The target is N-alpha-acetyltransferase 40 from *Schizosaccharomyces*, an enzyme best known for acetylating the N-termini of certain histones. The binder is a nanobody, a single antibody domain that makes contact mainly through three loops, CDR1, CDR2 and CDR3. Both chains are numbered sequentially from their first residue, not by an antibody scheme.

Target sequence: MTDKTKQKWNISDEAYLEKNGLTMEFFSLMENNALKECFALVKENMQCLYENSVLRWDEGEKWREMSMDTLRYVCLYSTERHELVGFMSFEETVEADLPCLYLYELQITMKMRRKGCGSWLMKQLLRIAERRQIPYVFLTVFGKNEQALKFYRQFHFSPHATSPQSKMFRSGKVVHPDYYILYTRV

Starting nanobody: QVQLVESGGGLVQAGGSLRLSCAASGYTISRFTMGWFRQAPGKEREGVAAMYWVSGSTLYADSVKGRFTISRDKGKNTVYLQMDSLKPEDTATYYCAALISVAGGGSPVQWGQGTQVTVSS

Computed backbone of the complex, before any changes:
């Protein structure tokens, strides 16, 4: 039986963190202070996106979602100030009868965007799935979020059969659904 | 493709009861906040009841509190709306809705096709 920590970050993973002055923390059960930081980042990044919801932004319900004991977190901090710069949360579950890791959140601060933080986190998610012999990663993404769609395509995510589909009109115009359910095989 | 299908609508006398069902196909609804909405002719669609997916907490419009109950059957991927003490003003097309939690934010809505409820006086 191999130790779960045997599949720690390889040298290239550590080099990225060192080059960018970052420290990584993994939480199999999220701690209250770290969760507060993640929640603040979500609120900062997402509050304006709840513009026409029947269920308005509800801090209590969002906190309960983020507090689920099935969620695991990988958080990135600046080493000097110990400020959260990004995080992901995911859970081991079953979607459409497929064992998977489900990516629940992937959030990066504005100043760390386009510095590879999101890609680094996604690579770690895929490596965790591989080490745990979990064959799929799933996520749900807003159909209007073109930047996120391009990002996930780089990691070979594609719509699952259960996903709403885009529609192509004879004019050649493509209309995106409100959301996609994306997956990739590890 | 994901679909929500309502059933259980119909014509009922004032004071009567109906139970609406919403069956989801294509994915598991336990990850979604589920809601019931209604739209009467000439009016805007309005929220009637909702059940948050994590806490299981329920929310009701003031006009239906104490008369309507939302519930979920975890094993059957189905959500229900029990409607008691029905009034003519409850007459509407009722829609099931799934509010999708997405990575990166937002709550897009997957709608059902609707089922008619008519309450006669």
């Amino acid at each position: 039986m191999t130790d779960k920590t045997k599949q720690k970050w390889n040298i290239s993973d550590e080099a990225y963190l060192e080059k960018n002055g970052l420290t990584m923390e993994f939480f199999s059960l999220m701690e209250n202070n770290a969760l507060k930081e993640c929640f603040a980042l979500v609120k900062e990044n997402m509050q304006c996106l709840y513009e026409n919801s029947v269920l308005r932004w509800d801090e209590g319900e969002k906190w309960r979602e983020m507090s689920m004991d099935t969620l695991r977190y990988v958080c990135l901090y600046s080493t000097e100030r110990h400020e959260l710069v990004g995080f992901m949360s995911f859970e081991e579950t079953v979607e459409a009868d497929l064992p998977c890791l489900y990516l629940y959140e992937l959030q990066i601060t504005m100043k760390m965007r386009r510095k590879g933080c999101g890609s680094w986190l996604m690579k770690q998610l895929l490596r965790i799935a591989e080490r745990r012999q979990i064959p799929y990663v799933f996520l749900t993404v807003f159909g209007k979020n073109e930047q996120a769609l391009k990002f996930y395509r780089q990691f070979h995510f594609s719509p699952h059969a259960t996903s709403p589909q885009s529609k192509m009109f004879r004019s050649g115009k493509v209309v995106h659904p409100d959301y996609y359910i994306l997956y990739t095989r590890v | 493709q994901v679909q929500l299908v309502e059933s259980g609508g119909g014509l009922v006398q004032a004071g009567g009861s109906l139970r609406l069902s919403c069956a989801a196909s294509g994915y598991t609804i336990s990850r979604f906040t589920m809601g019931w909405f209604r739209q009467a002719p000439g009016k805007e669609r309005e929220g009637v009841a909702a059940m948050y997916w994590v806490s299981g907490s329920t929310l009701y419009a003031d006009s239906v509190k104490g008369r309507f109950t939302i519930s979920r059957d975890k094993g059957k991927n189905t959500v229900y709306l029990q409607m008691d003490s029905l009034k003519p003003e409850d007459t509407a097309t009722y829609y099931c809705a799934a509010l999708i939690s997405v990575a990166g934010g937002g709550s897009p809505v997957q709608w059902g096709q609707g089922t008619q409820v008519t309450v006669s006086s």

The site combined helix, strand and loop surfaces. One part was acidic, with Glu61 and Glu65 on a helix and Glu91, Glu95 and Glu105 nearby. Another was greasier, with Leu55, Met68, Val141, Phe142 and Tyr179. In the starting model, the binder's Arg31 (CDR1) formed salt bridges with target Glu91 and Glu95, Tyr52 and Ser55 (CDR2) met Glu61, and Ile100 and Val102 (CDR3) lay against the strand around Thr140.

The structures and binding outcomes described here are computed predictions, not measurements, and laboratory experiments would be needed to confirm them. Each mutant was compared with the parent, meaning the best design so far. A mutant that ranked better became the next parent.

### Mutant 1: Ser101 and Ser107

This mutant carried two CDR3 replacements, arginine in place of Ser101 and tyrosine in place of Ser107. It ranked better than the starting design and became the parent. Ser101 had made only marginal contact with the target, whereas Arg101 formed salt bridges with target Glu65 and Glu105 and a hydrogen bond to the backbone of Tyr104, despite lying near the like-charged Lys62. Ser107 had touched Tyr50; Tyr107 covered both Tyr50 and Leu55. A likely reason for the gain is that a positive charge and an aromatic ring suited this acidic, partly greasy patch, though the two effects were not separated.

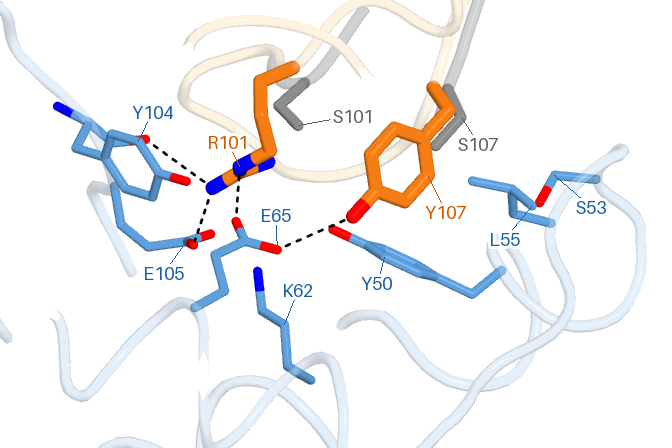
Arginine in place of Ser101 and tyrosine in place of Ser107, with the old side chains gray, the new ones orange and target residues including Glu65, Glu105 and Tyr50 blue. Each close-up shows one of several predicted models, with close polar atoms joined by dashes; the text goes by what most predictions agree on, which may be fewer bonds.

### Mutant 2: Arg101 and Tyr107

The same two positions changed again, with glycine in place of Arg101 and threonine in place of Tyr107. Predicted binding was weaker, so the parent was kept. Gly101 lost both salt bridges and the hydrogen bond, leaving only a slight contact with Thr140. Thr107 still touched Tyr50 but no longer reached Leu55. Arg31 gained a hydrogen bond to Tyr104, and Trp53 gained contact with Glu65. These probably did not make up for the missing charge and ring, but the pair cannot show which loss mattered more.

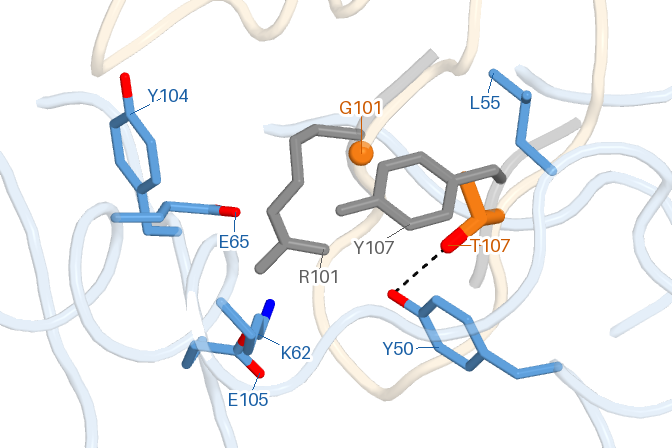
Glycine in place of Arg101 and threonine in place of Tyr107, shown with target residues including Leu55, Glu65 and Glu105.

### Mutant 3: Gly105 and Gly106

Two neighboring CDR3 glycines were replaced, with aspartate in place of Gly105 and tyrosine in place of Gly106. The mutant ranked far worse, and the parent stayed. In the parent, Gly105 sat lightly among Met46, Tyr50, Glu105, Gln107 and Phe142 of the target, while the backbone of Gly106 hydrogen-bonded to Tyr50. The mutant could not be placed on the target with confidence, so its new contacts cannot be read. Side chains may simply have lacked room here, but the pair does not say which one did the harm.

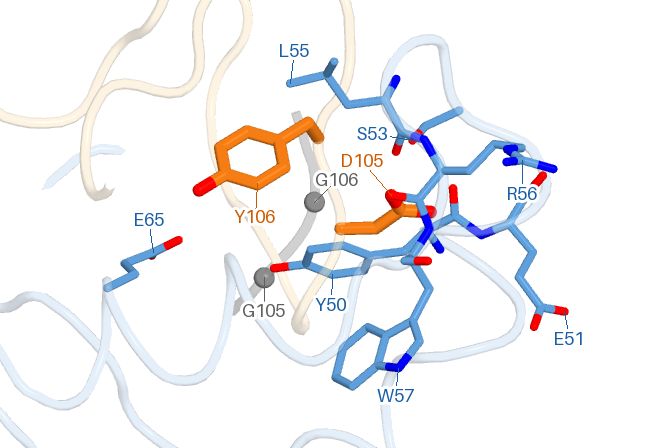
Aspartate in place of Gly105 and tyrosine in place of Gly106, laid onto the earlier design's position, with target residues including Tyr50, Leu55 and Glu65.

### Mutant 4: Arg31

In CDR1, glutamine was put in place of Arg31. The result was a predicted loss, and the parent was retained. Arg31 had formed salt bridges with Glu91 and Glu95 and lain against Tyr102. Gln31 made a hydrogen bond to Tyr104 instead. Glutamine is polar but uncharged, so it could not replace the salt bridges, which probably explains the drop.

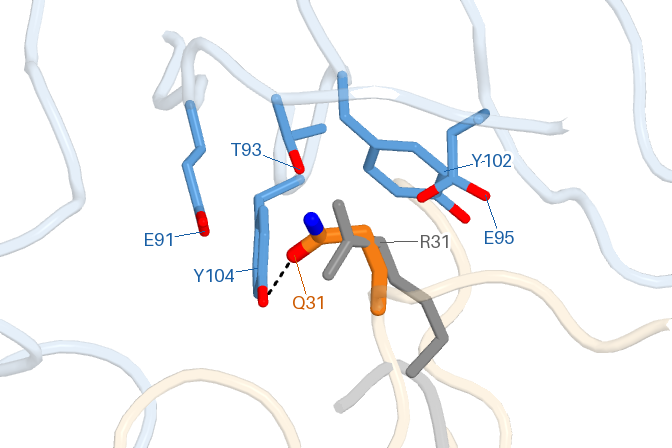
Glutamine in place of Arg31, near target residues Glu91, Glu95, Tyr102 and Tyr104.

### Mutant 5: Tyr52 and Gly106

This mutant joined a CDR2 replacement, arginine in place of Tyr52, to a CDR3 one, asparagine in place of Gly106. It was predicted to bind far more weakly, and the parent did not change. Tyr52 had lain across Leu55 and Glu61, and the backbone of Gly106 had hydrogen-bonded to Tyr50. Once more the model gave no trustworthy placement, so neither replacement can be judged from its contacts or blamed alone.

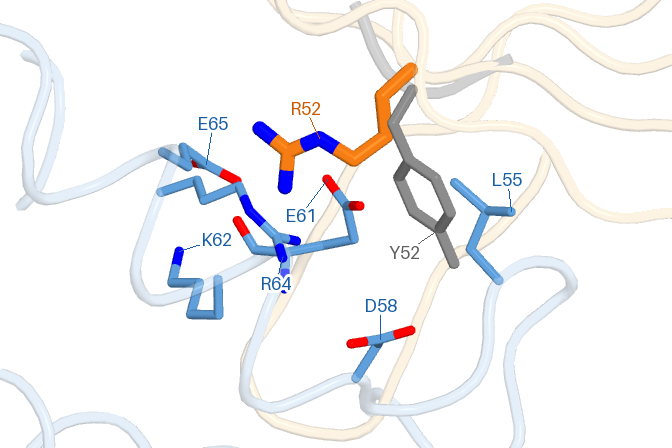
Arginine in place of Tyr52, laid onto the earlier design's position, with target residues including Leu55, Glu61 and Arg64.

### Mutant 6: Gly106

Here position 106 was tested by itself, with phenylalanine in place of Gly106. The mutant ranked far worse, leaving the parent as it was. The glycine's backbone hydrogen bond to Tyr50 was the contact at stake, and no reliable bound arrangement was found for the mutant. With a single replacement, the loss can be assigned to this position. The likeliest reason is size: glycine has no side chain, and a bulky ring probably did not fit.

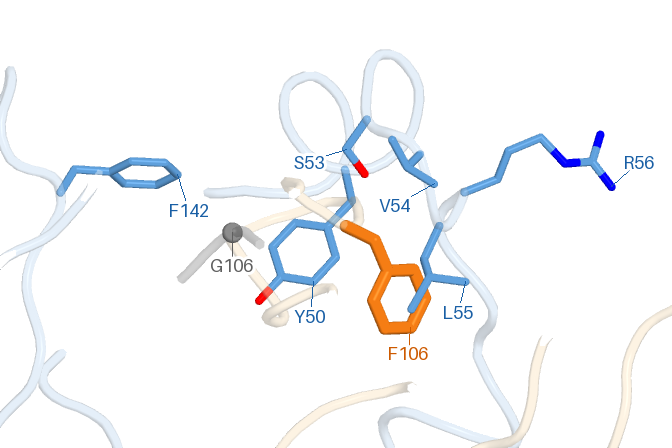
Phenylalanine in place of Gly106, laid onto the earlier design's position, with target residues including Tyr50, Leu55 and Phe142.

### Mutant 7: Gly104

Another CDR3 glycine was tested, with glutamine in place of Gly104. This one ranked better and became the new parent. Gly104 had made only faint contact with Met46, Glu105 and Gln107. Gln104 hydrogen-bonded to Tyr152 and lay against it, while its backbone hydrogen-bonded to Gln107. A polar side chain long enough to reach Tyr152 probably accounts for the gain.

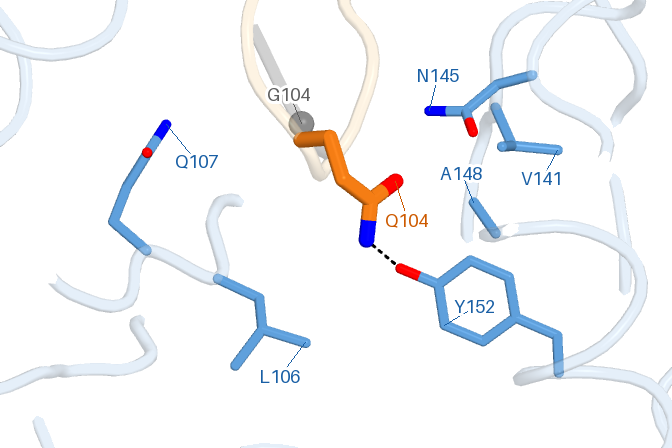
Glutamine in place of Gly104, near target residues including Gln107, Ala148 and Tyr152.

### Mutant 8: Arg101

Position 101 was now changed alone, with tryptophan in place of Arg101. Predicted binding was far weaker, and the parent held. Trp101 touched Tyr50, Lys62, Tyr104 and Glu105, so it did not lack contacts. It did lose the salt bridges with Glu65 and Glu105 and the hydrogen bond to the backbone of Tyr104. The inference is that, beside two acids, positive charge counted for more than aromatic surface.

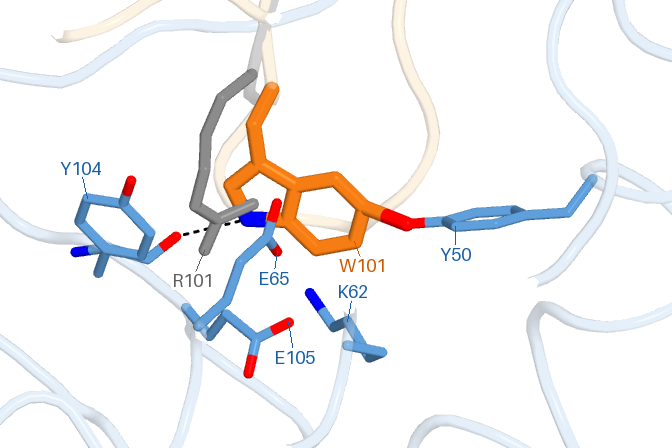
Tryptophan in place of Arg101, near target residues including Lys62, Glu65 and Glu105.

### Mutant 9: Phe32, Leu99 and Pro108

Three replacements came together: aspartate in place of Phe32 in CDR1, and phenylalanine in place of Leu99 and alanine in place of Pro108 in CDR3. The combination was predicted to bind more tightly and became the parent. Position 32 had no steady target contact before or after. Leu99 had touched Leu55, and Phe99 covered Val54 as well. Ala108 kept contact with Phe142 and Tyr179 but gave up Asp178. Elsewhere, Arg31 lost its salt bridge with Glu95. The broader greasy contact of Phe99 may have helped, but nothing here isolates it from the other two replacements.

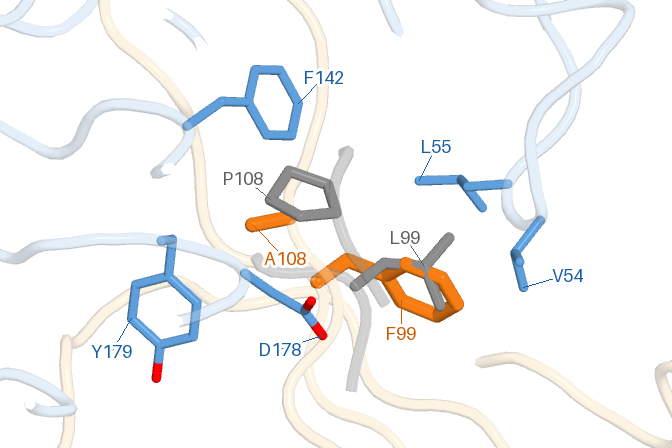
Phenylalanine in place of Leu99 and alanine in place of Pro108, with target residues including Val54, Leu55, Phe142 and Tyr179.

### Mutant 10: Tyr52

Glutamine was put in place of Tyr52 in CDR2, with nothing else changed. The mutant ranked worse, so the parent was not replaced. Tyr52 had covered Leu55 and Glu61; Gln52 kept only Glu61. Nearby, Ser55 lost its hydrogen bond to Glu61, while Ser57 gained one to Arg64. Glutamine has no aromatic ring to lay against a leucine, a plausible reason for the loss.

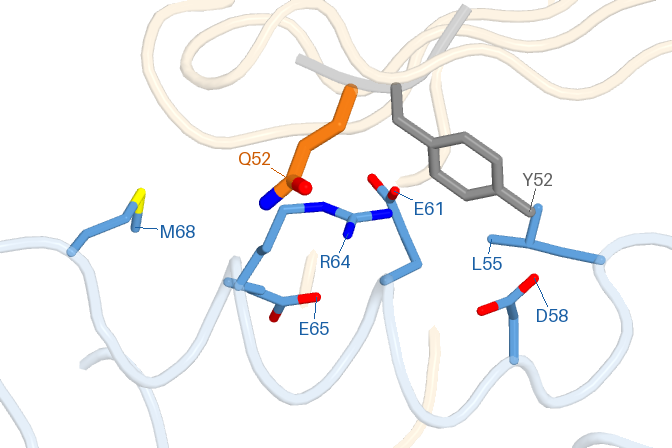
Glutamine in place of Tyr52, near target residues including Leu55, Glu61 and Arg64.

### Mutant 11: Ile29, Tyr52 and Gln104

This mutant combined phenylalanine in place of Ile29 (CDR1), arginine in place of Tyr52 (CDR2) and glycine in place of Gln104 (CDR3). It brought a predicted loss, and the parent was kept. Ile29 had been only marginally in contact, and Phe29 had no steady contact. Arg52 kept Glu61 but lost Leu55, as Gln52 had. Gly104 gave up the contacts with Ala148 and Tyr152. The last two losses offer likely reasons, but their shares cannot be separated.

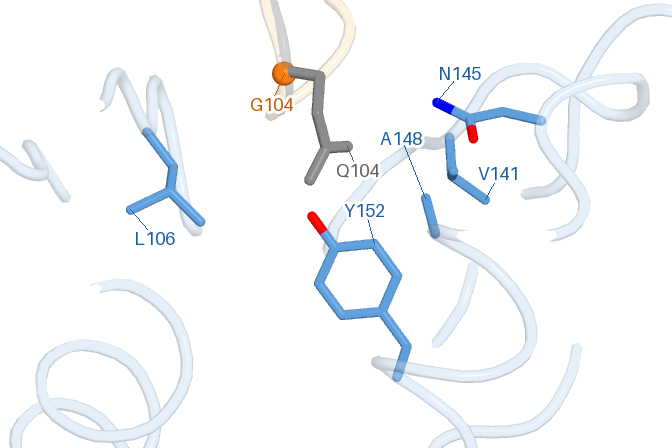
Glycine in place of Gln104, near target residues including Ala148 and Tyr152.

### Mutant 12: Leu59

Proline was put in place of Leu59, near the end of CDR2. The mutant ranked better and became the parent. Neither residue had a steady contact with the target, and the only listed change nearby was the loss of a hydrogen bond from Ser57 to Glu61. The contacts therefore do not explain the gain.

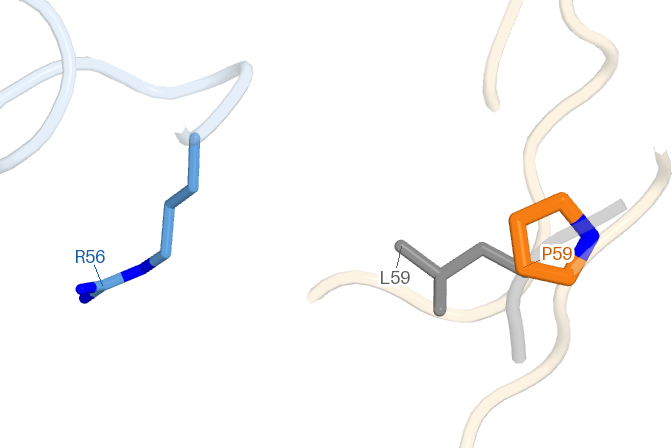
Proline in place of Leu59, with target residue Arg56.

### Mutant 13: Ala103

In the middle of CDR3, valine was put in place of Ala103. The mutant ranked about level with the parent, which was kept. Both residues held backbone hydrogen bonds to Leu106 and Thr140. Val103 touched more of the target, adding Glu105, Leu106, Val141 and Tyr152 to Leu103. Meanwhile Gln104 lost its hydrogen bond to Tyr152, and Ile100 lost contact with Thr140. Those gains and losses may have cancelled out.

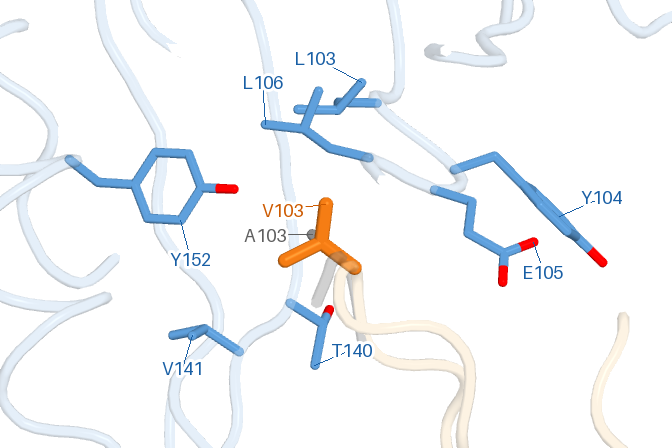
Valine in place of Ala103, near target residues including Leu103, Leu106, Val141 and Tyr152.

### Mutant 14: Ser55

In CDR2, arginine was put in place of Ser55. Predicted binding was weaker, and the parent stayed. Ser55 had hydrogen-bonded to Glu61. Arg55 did not, although its backbone hydrogen-bonded to Arg64. Ser57 picked up a bond to Glu61, but Val54 lost contact with Arg64. Perhaps the much larger side chain fitted this spot less well than the small serine.

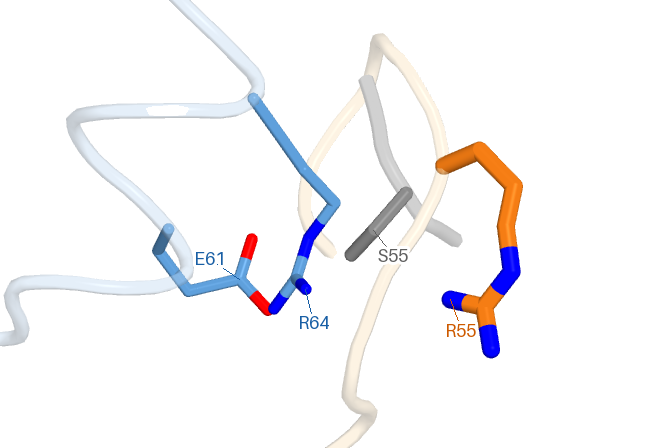
Arginine in place of Ser55, near target residues Glu61 and Arg64.

### Mutant 15: Tyr52, Ala103 and Gln110

The replacements were serine in place of Tyr52, threonine in place of Ala103 and tyrosine in place of Gln110, the last two in CDR3. The mutant ranked far worse, so the parent stood. Ser52 barely reached Glu61 and lost Leu55. Thr103 hydrogen-bonded to the backbones of Leu103 and Thr140, but its own backbone bond to Leu106 was gone. Tyr110 touched Asp178 and Tyr179 without the hydrogen bond Gln110 had made to Tyr179. Losing the ring at position 52 probably contributed, but the three effects cannot be divided.

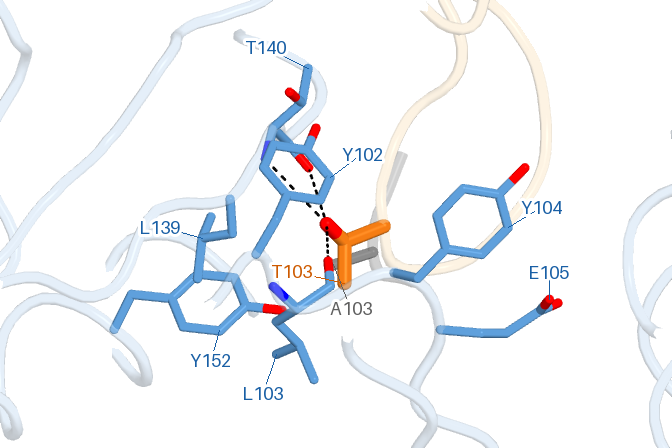
Threonine in place of Ala103, near target residues including Leu103, Glu105 and Thr140.

### The final design

The best design overall was mutant 12, which ranked far better than the starting nanobody. It carried seven replacements: Asp32, Pro59, Phe99, Arg101, Gln104, Tyr107 and Ala108.

Final nanobody: QVQLVESGGGLVQAGGSLRLSCAASGYTISRDTMGWFRQAPGKEREGVAAMYWVSGSTPYADSVKGRFTISRDKGKNTVYLQMDSLKPEDTATYYCAAFIRVAQGGYAVQWGQGTQVTVSS

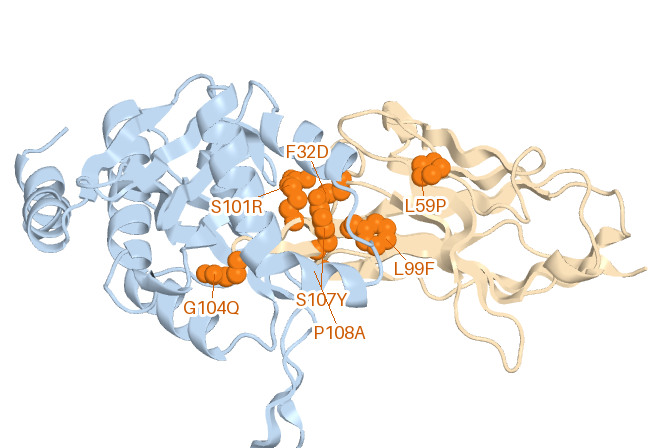
The whole final complex, with the target pale blue, the nanobody pale orange and the side chains that differ from the start shown as orange spheres.

### What this target wants from a binder

The predictions favor positive charge facing the acidic patch. Arginine ranked above glutamine at position 31, where it paired with Glu91, and at position 101 it ranked above both tryptophan and glycine, the latter tested alongside a second change. One caution is that the final model shows Arg101 against Tyr104 without listing its earlier salt bridges.

Leu55 calls for aromatic cover. Tyr52 was the steadiest example: glutamine alone cost predicted binding, and arginine and serine fared no better in combinations. Tyr107 and Phe99 also covered Leu55, but their benefit was seen only alongside other changes.

Position 104 favors a polar side chain that can reach Tyr152, as glutamine did. Position 55 favors a small polar residue near Glu61. Position 103 tolerates alanine or valine, with its backbone bonded to the target strand. Ile100 and Val102, never varied, supplied greasy contact around Thr140 and Phe142.

Above all, the predictions favor leaving Gly106 alone. Phenylalanine ranked far worse there by itself, as did tyrosine and asparagine in combinations. The predictions also disfavor trading charge for bulk at position 101, or the ring at position 52 for a polar or charged chain. Pro59 is a reminder that a replacement can rank better for reasons the contacts do not reveal.